# Reading the interface between a minibinder and a helix-turn-helix protein

The target, a helix-turn-helix type 11 domain-containing protein from unclassified Candidatus Bathyarchaeota: MSTAKLKKDVLKHLQAKPLSLAELAVVMGLKEKRVFRLLRSLFEGSEIAPLRGPDGARKYRTTTEEEKEAAKKAKEGDEEIDDDEDDEEDE

The starting minibinder, 92 residues long: SPRLKLSAREVENLTPEDLREQIEAYREIKRLGREREAARYFTVVYNRAKIVPGLAQLRADHEKTPESERLFNEAERVLQEAERIKRELEAQ

The predicted pose of the binder on its target:
């Protein structure tokens, strides 16, 4: 099964209910190491966020479109910080 | 001021102490009255402060070592500080 398909399946499960790494591994029938890599990739793409359950359990959820837009703008700002000093030509 | 661009991999490798230093740099820029620069810089620092604890949680869940737990807890404290700053800015 392709990595892209597995990432889509992870998101489908998380859209239904926030789940931990271990819970995702069980429901998907995957080793935790593989789920870890899938979650890392999804987190890097701003598709998921961490969540604490009521008992303090560490889980993951899908991000909202607002969260995705905020992360995109922040990454653009990160890449632009050194470029802000190109304003020296405004003098 | 921390002006260096960071790749996605470099952001993933930031420590909680690195983030604390970036928050202090934000505060200094703001203290000097450089409000537009401070606002732009905080947008970047806040995003980093959200990424680092999420990855630290994921690593702690996977590695299950006292060191990974300590780093996660430290990253969470830094994020809480960044969230406080964000709320203060939104109240203005």

The site includes a hydrophobic surface formed by target L21, F36, L39, F43 and Y60. The binder lays its third helix across it, while its fourth helix meets target R52 and R58. The early part of helix 3 and the binder's N-terminal loop reach toward the target's acidic tail. Below, target residues are always marked as such, and all others belong to the binder.

Every structure and effect described here is computed, and none has been measured in the laboratory. Each design is compared with the reference, the best design so far, which is initially the starting sequence.

## Helix 3 and the N-terminal loop

V44 rests against target G77 and D78, H62 lies on target K33 and F36, and I51 has no steady partner. What does V44→K/I51→E/H62→E do?

Prediction: Predicted affinity decreases sharply, and the binder has no reliable placement. Charging two hydrophobic positions may be costly, although the three effects cannot be separated.

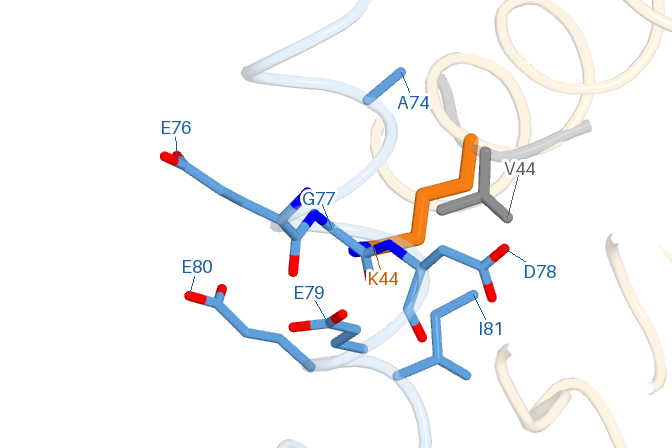
V44→K overlaid on the reference pose, with the old side chain gray, the new one orange, and target residues, including G77 and D78, blue. Dashes in these pictures mark polar contacts in a single prediction; the text goes by what most predictions agree on, which may be fewer bonds.

What about H62→F/A75→H/Q80→E, which changes the ring beside target K33 and F36 and two helix 4 residues without stable contacts?

Prediction: The combination is predicted to diminish binding greatly. No clear pose emerges to show whether the ring or the helix 4 substitutions are responsible.

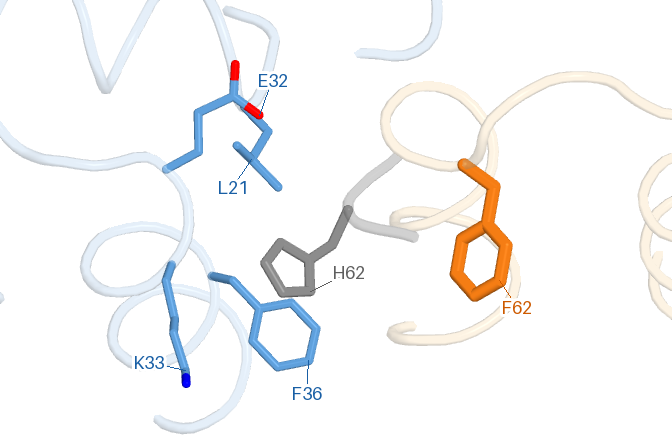
H62→F overlaid on the reference pose, near target L21, E32, K33 and F36.

K5 hydrogen-bonds with target E79 and D82 and forms a salt bridge with target D83. How does K5→Y/V44→K/Y46→F fare, which also replaces the valine on target G77 and D78 and a noncontacting tyrosine?

Prediction: It is predicted to be deleterious. The binder shifts, Y5 meets target I81, and K44 only grazes the valine's former partners. New contacts from A8 and E12 to target K75 apparently fail to make up the loss.

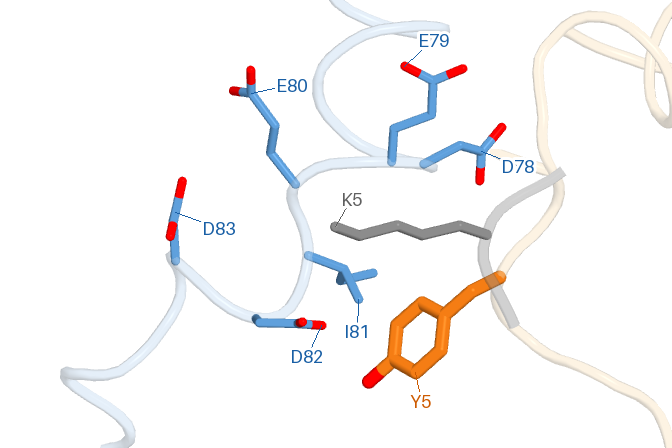
K5→Y beside target E79, I81, D82 and D83.

## Around target F36, F43, R58 and Y60

D61 and E69 both form salt bridges with target R58, which A60 brushes. D61 also touches target L21 and hydrogen-bonds to target Y60. What follows from A60→Y/D61→Y/E69→Y?

Prediction: A large decrease in predicted affinity follows, with no dependable pose. Bulky neutral rings probably suit this arginine's surroundings less well than compact or acidic side chains.

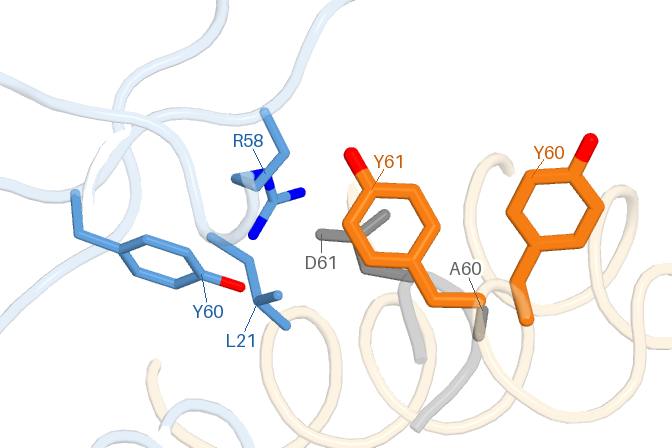
D61→Y and A60→Y with target L21, R58 and Y60.

K5 holds the acidic tail, I51 has no regular partner, and H62 meets target K33 and F36. What happens with K5→R/I51→Y/H62→P?

Prediction: These substitutions are predicted to be strongly deleterious, and the docking becomes uncertain. Arginine preserves the charge, but proline lacks a backbone amide hydrogen and may distort the end of helix 3.

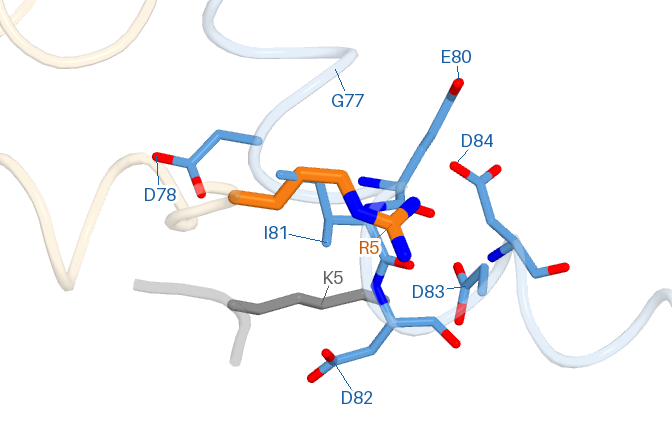
K5→R overlaid on the reference pose, near target D82, D83 and D84.

G54 lightly touches target F43 and P50, as A60 does target R58. What comes of enlarging both through G54→M/A60→V?

Prediction: The pair is predicted to diminish binding severely. No convincing complex forms, perhaps because small residues here let the helix approach closely.

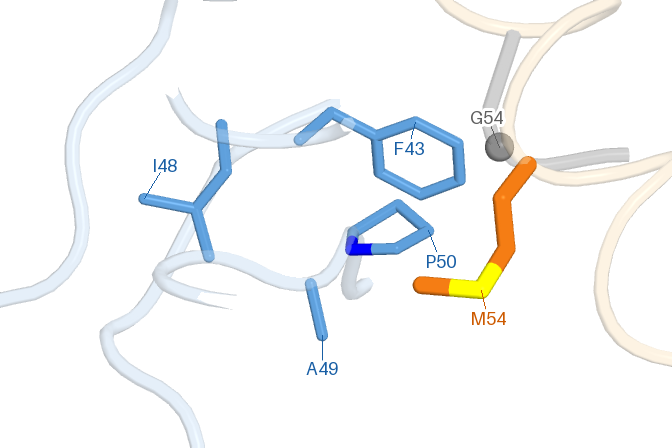
G54→M beside target F43, I48, A49 and P50.

Q57 lies against target R58 and hydrogen-bonds to target Y60 and the backbone of target K59. L58 nestles among target F36, L39, R40 and Y60. How does the site respond to Q57→Y/L58→Y?

Prediction: Predicted affinity decreases steeply, without a settled pose. Tyrosine may be too large for the leucine's pocket and unable to reproduce the glutamine's hydrogen bonds.

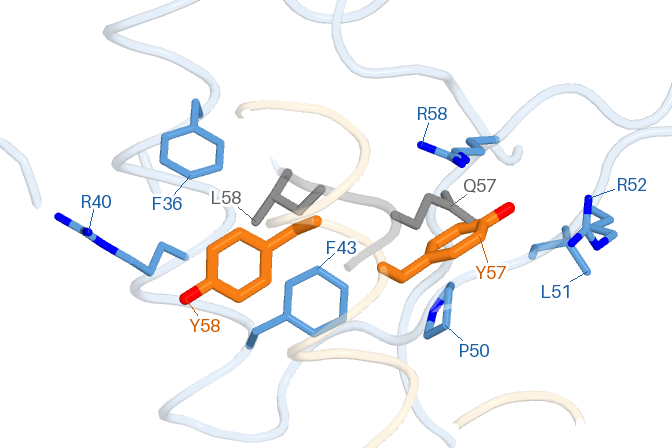
Q57→Y and L58→Y among target F36, R40, F43, P50 and R58.

N47 touches target A74, D61 pairs with target R58, and V11 has no lasting contact. What is the effect of V11→R/N47→T/D61→K?

Prediction: It is predicted to be highly deleterious. The binder cannot be placed with confidence, but repulsion between K61 and target R58 is a plausible contributor.

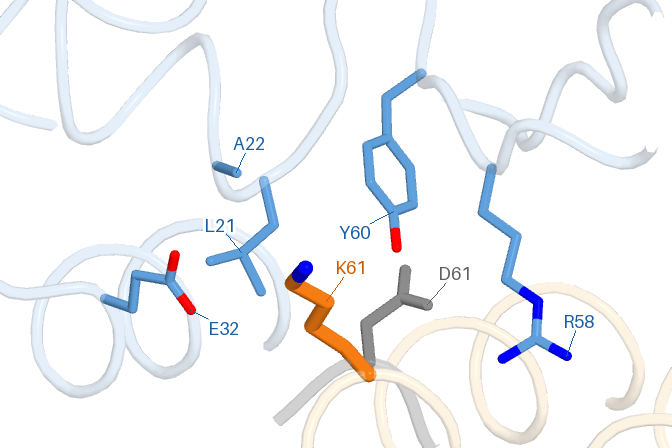
D61→K near target L21, E32, R58 and Y60.

Suppose the aspartate beside target L21, R58 and Y60 becomes small and neutral, while noncontacting A39 grows. Where does A39→L/D61→S lead?

Prediction: Predicted affinity decreases. In a shifted pose, S61 only skims those partners. A8 gains target K75, but K5 loses packing with target E79, as does V44 with target D78. Serine may be too short to stand in for aspartate.

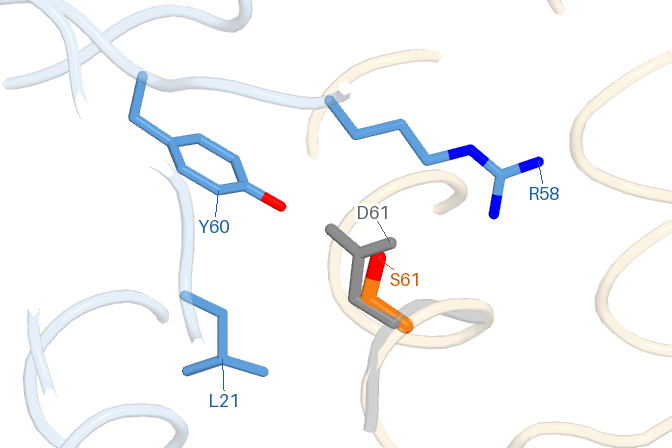
D61→S with target L21, R58 and Y60.

R40 makes no consistent contact, whereas H62 leans on target K33 and F36. What if R40→A/H62→A trims both?

Prediction: Trimming is predicted to diminish binding greatly, leaving the pose unresolved. Loss of the ring against target F36 is a reasonable, though unisolated, explanation.

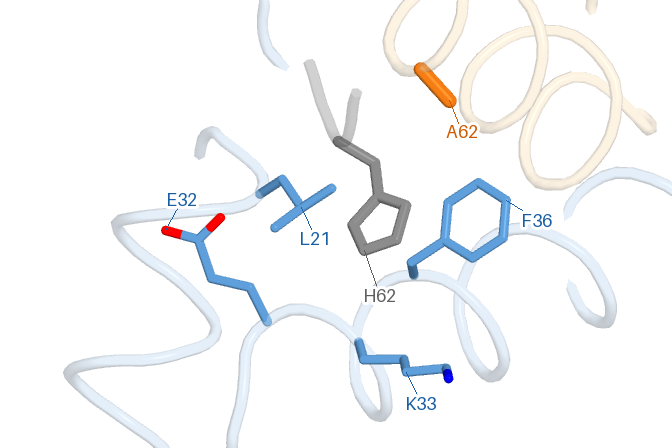
H62→A overlaid on the reference pose, beside target K33 and F36.

## The flanks of the site

K64, in the loop after helix 3, forms a salt bridge with target E32, while A8 and R40 lack steady partners. How does A8→G/R40→K/K64→Y compare?

Prediction: Predicted affinity is much lower, and no trustworthy pose appears. Tyrosine cannot keep the salt bridge, and glycine may loosen helix 1.

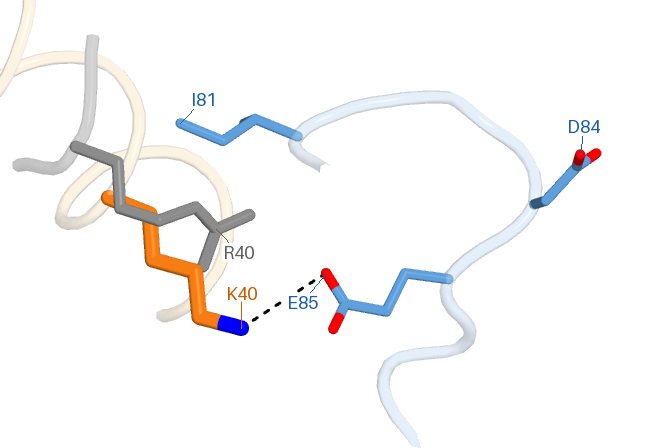
R40→K near target I81, D84 and E85.

N47 sits on target A74, G54 just reaches target F43 and P50, and S1 has no fixed partner. What does S1→M/N47→I/G54→M bring?

Prediction: The set is predicted to be strongly deleterious. I47 keeps target A74, and M54 now lies against target F43, A49 and P50, while V44 loses target D78. These contacts do not readily explain so large a decline.

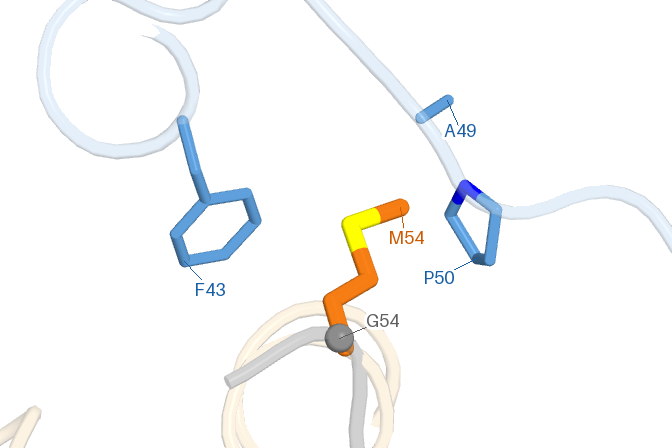
G54→M with target F43, A49 and P50.

R3 brushes target D82, and E69 pairs with target R58. What results from R3→Y/E69→Y?

Prediction: Predicted affinity decreases sharply. Neither tyrosine finds a stable partner, and the binder moves, gaining contacts with target A70, A74 and K75. V44 leaves target D78, L58 loses its backbone hydrogen bond to target Y60, and D61 loses its salt bridge to target R58. E69 may therefore help position the binder.

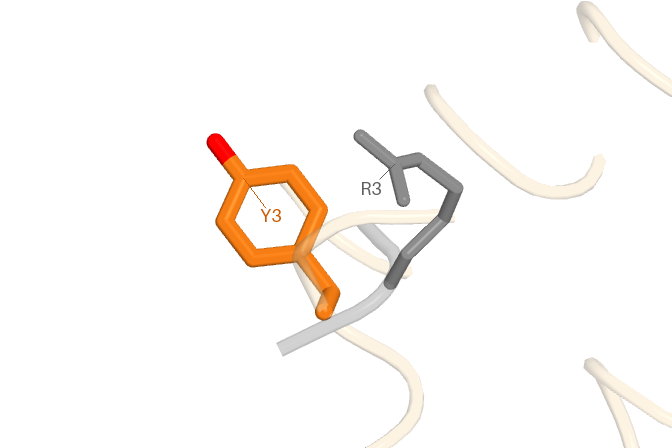
R3→Y, with the old binder overlaid on the new pose and no target residue close enough to draw.

V44 contacts target G77 and D78, and A60 grazes target R58. What if they exchange side chains in V44→A/A60→V?

Prediction: The exchange is predicted to diminish binding greatly, with no well-defined pose. Alanine may give up packing, while β-branched valine may sit poorly in the helix at position 60.

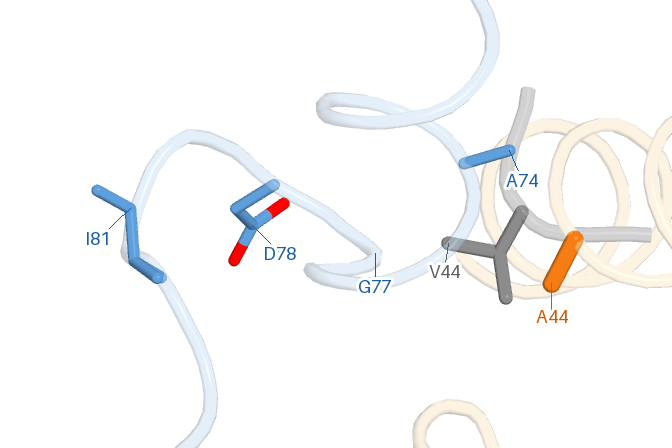
V44→A beside target A74, G77, D78 and I81.

## Along the target-facing helices

T43 rests on target A74, and H62 on target K33 and F36. What does T43→I/H62→F do?

Prediction: It is predicted to boost binding, and this design becomes the reference. F62 keeps the histidine's partners and adds target L21 and E32, while I43 only brushes target K73 and A74. K5 loses packing with target E79, and Q57 its hydrogen bond to target Y60.

The broader packing of a nonpolar ring likely helps, though neither substitution is tested alone. H62→F also appeared in the unfavorable design with A75→H/Q80→E, which suggests that its companions matter.

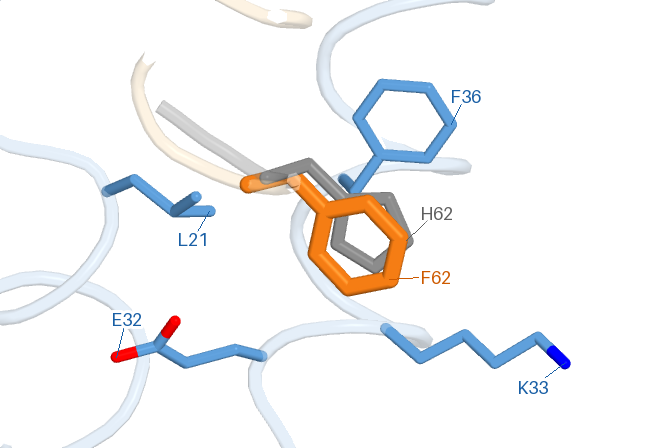
H62→F among target L21, E32, K33 and F36.

In this reference, L58 is surrounded by target F36, L39, R40, F43 and Y60. L6 skims target E76, and E35 has no regular contact. How does L6→K/E35→H/L58→R fare?

Prediction: It is predicted to be severely deleterious, and the placement becomes unreliable. Burying a positive charge in a largely hydrophobic pocket beside target R40 is probably costly.

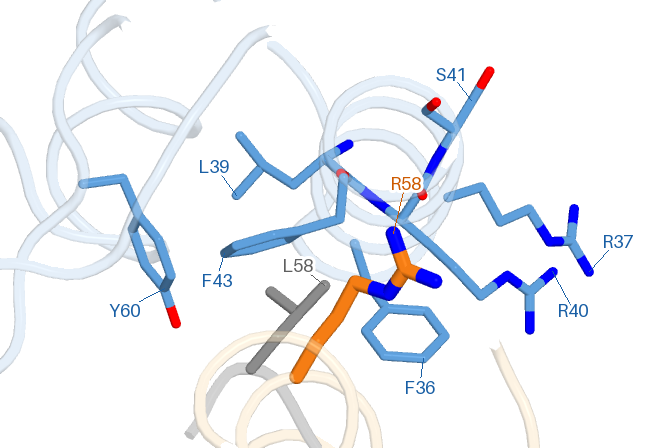
L58→R overlaid on the reference pose, among target F36, L39, R40, F43 and Y60.

R40 now forms a salt bridge with target E85, I43 lightly meets target K73 and A74, and R48 lacks a steady partner. What follows from R40→K/I43→W/R48→N?

Prediction: Predicted affinity decreases greatly. The binder shifts and N47 gains target A71, but K40 merely grazes target G77, W43 hardly reaches target A74, and N48 stays unengaged. The lost salt bridge and the tryptophan's bulk may both contribute.

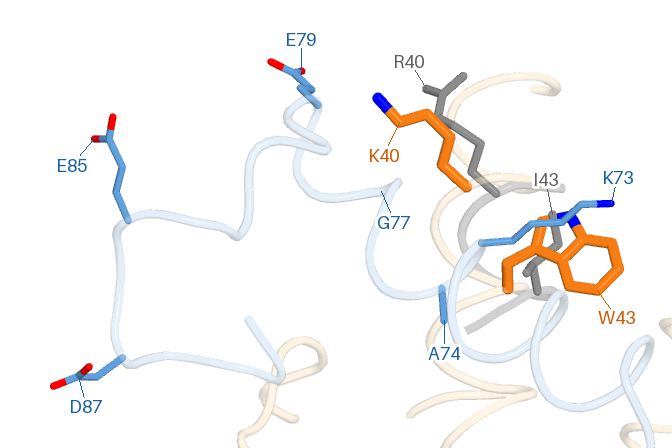
R40→K and I43→W near target K73, A74, G77 and E85.

I51 and P53 in helix 3, and T65 in the next loop, make no persistent target contact. What is the effect of I51→L/P53→F/T65→S?

Prediction: Predicted affinity increases greatly, and all three substitutions pass into the new reference. In an adjusted pose, L51 lies against target F43 and F53 against target P50, while S65 has no steady contact.

The gain comes despite losing the L58 backbone hydrogen bond to target Y60, R59 packing with target F36, and the D61 salt bridge to target R58. Wider hydrophobic coverage may outweigh these losses, and removing proline may steady the helix, but the credit cannot be divided.

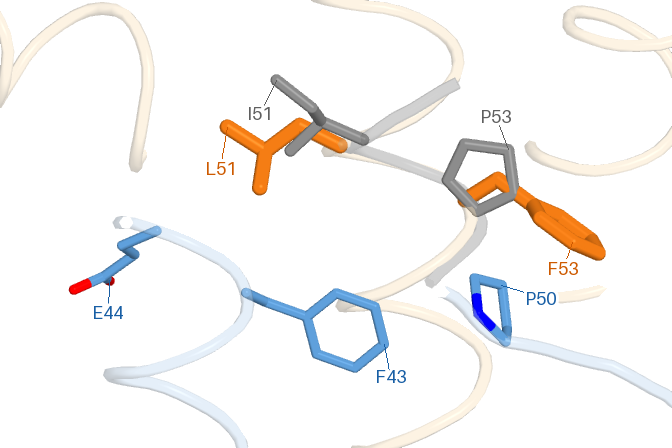
I51→L and P53→F with target F43, E44 and P50.

Here F72 lies along target R58, L4 brushes target G77 and D78, and R40 again has no stable partner. What does L4→Y/R40→A/F72→V produce?

Prediction: It is predicted to diminish binding, so the reference stands. Y4 and A40 make no lasting contact, and V72 scarcely reaches target R58. F53 loses target P50, while Q57 loses target R58 and its hydrogen bond to target K59. The ring of F72 may support this neighborhood.

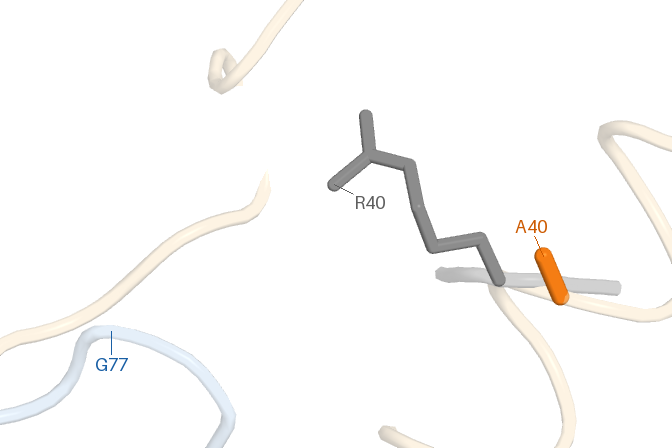
R40→A near target G77.

## The whole interface

The best design overall carries T43→I/I51→L/P53→F/H62→F/T65→S. Its interface is modelled with confidence, and its predicted binding is far better than that of the starting design.

Its sequence: SPRLKLSAREVENLTPEDLREQIEAYREIKRLGREREAARYFIVVYNRAKLVFGLAQLRADFEKSPESERLFNEAERVLQEAERIKRELEAQ

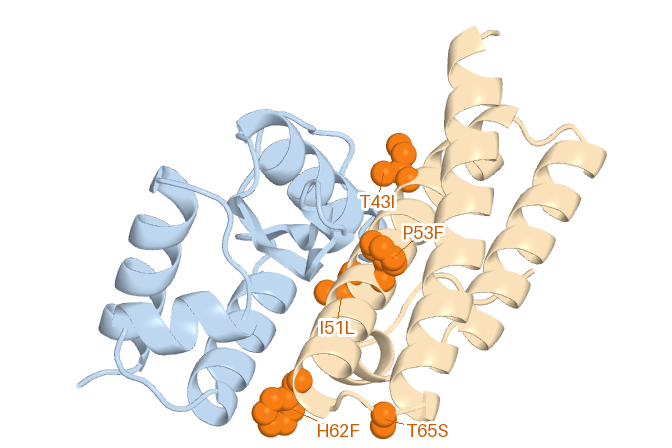
The final complex, with the target pale blue, the binder pale orange, and side chains that differ from the start as orange spheres.

What does this target want from a binder? The predictions favor a hydrophobic face along helix 3. L58 occupies the pocket of target F36, L39, R40, F43 and Y60, with L51 and L55 also covering target F43. Aromatic rings extend the patch, F53 onto target P50 and F62 onto target L21 and F36.

Around this core, they favor Q57 for its hydrogen bond to the backbone of target K59, D61 for its hydrogen bond to target Y60, and acidic E69 with aromatic F72 at target R58. Toward the tail, the medium-sized I43, V44 and N47 cover target A71, A74 and G77, and R48 pairs with target D78.

The predictions disfavor designs with a charge or a large ring at binder position 58, lysine, serine or tyrosine at 61, alanine, proline or glutamate at 62, tyrosine at 69, or bulkier residues at 54 and 60. Because every design combines substitutions, each of these preferences remains an inference.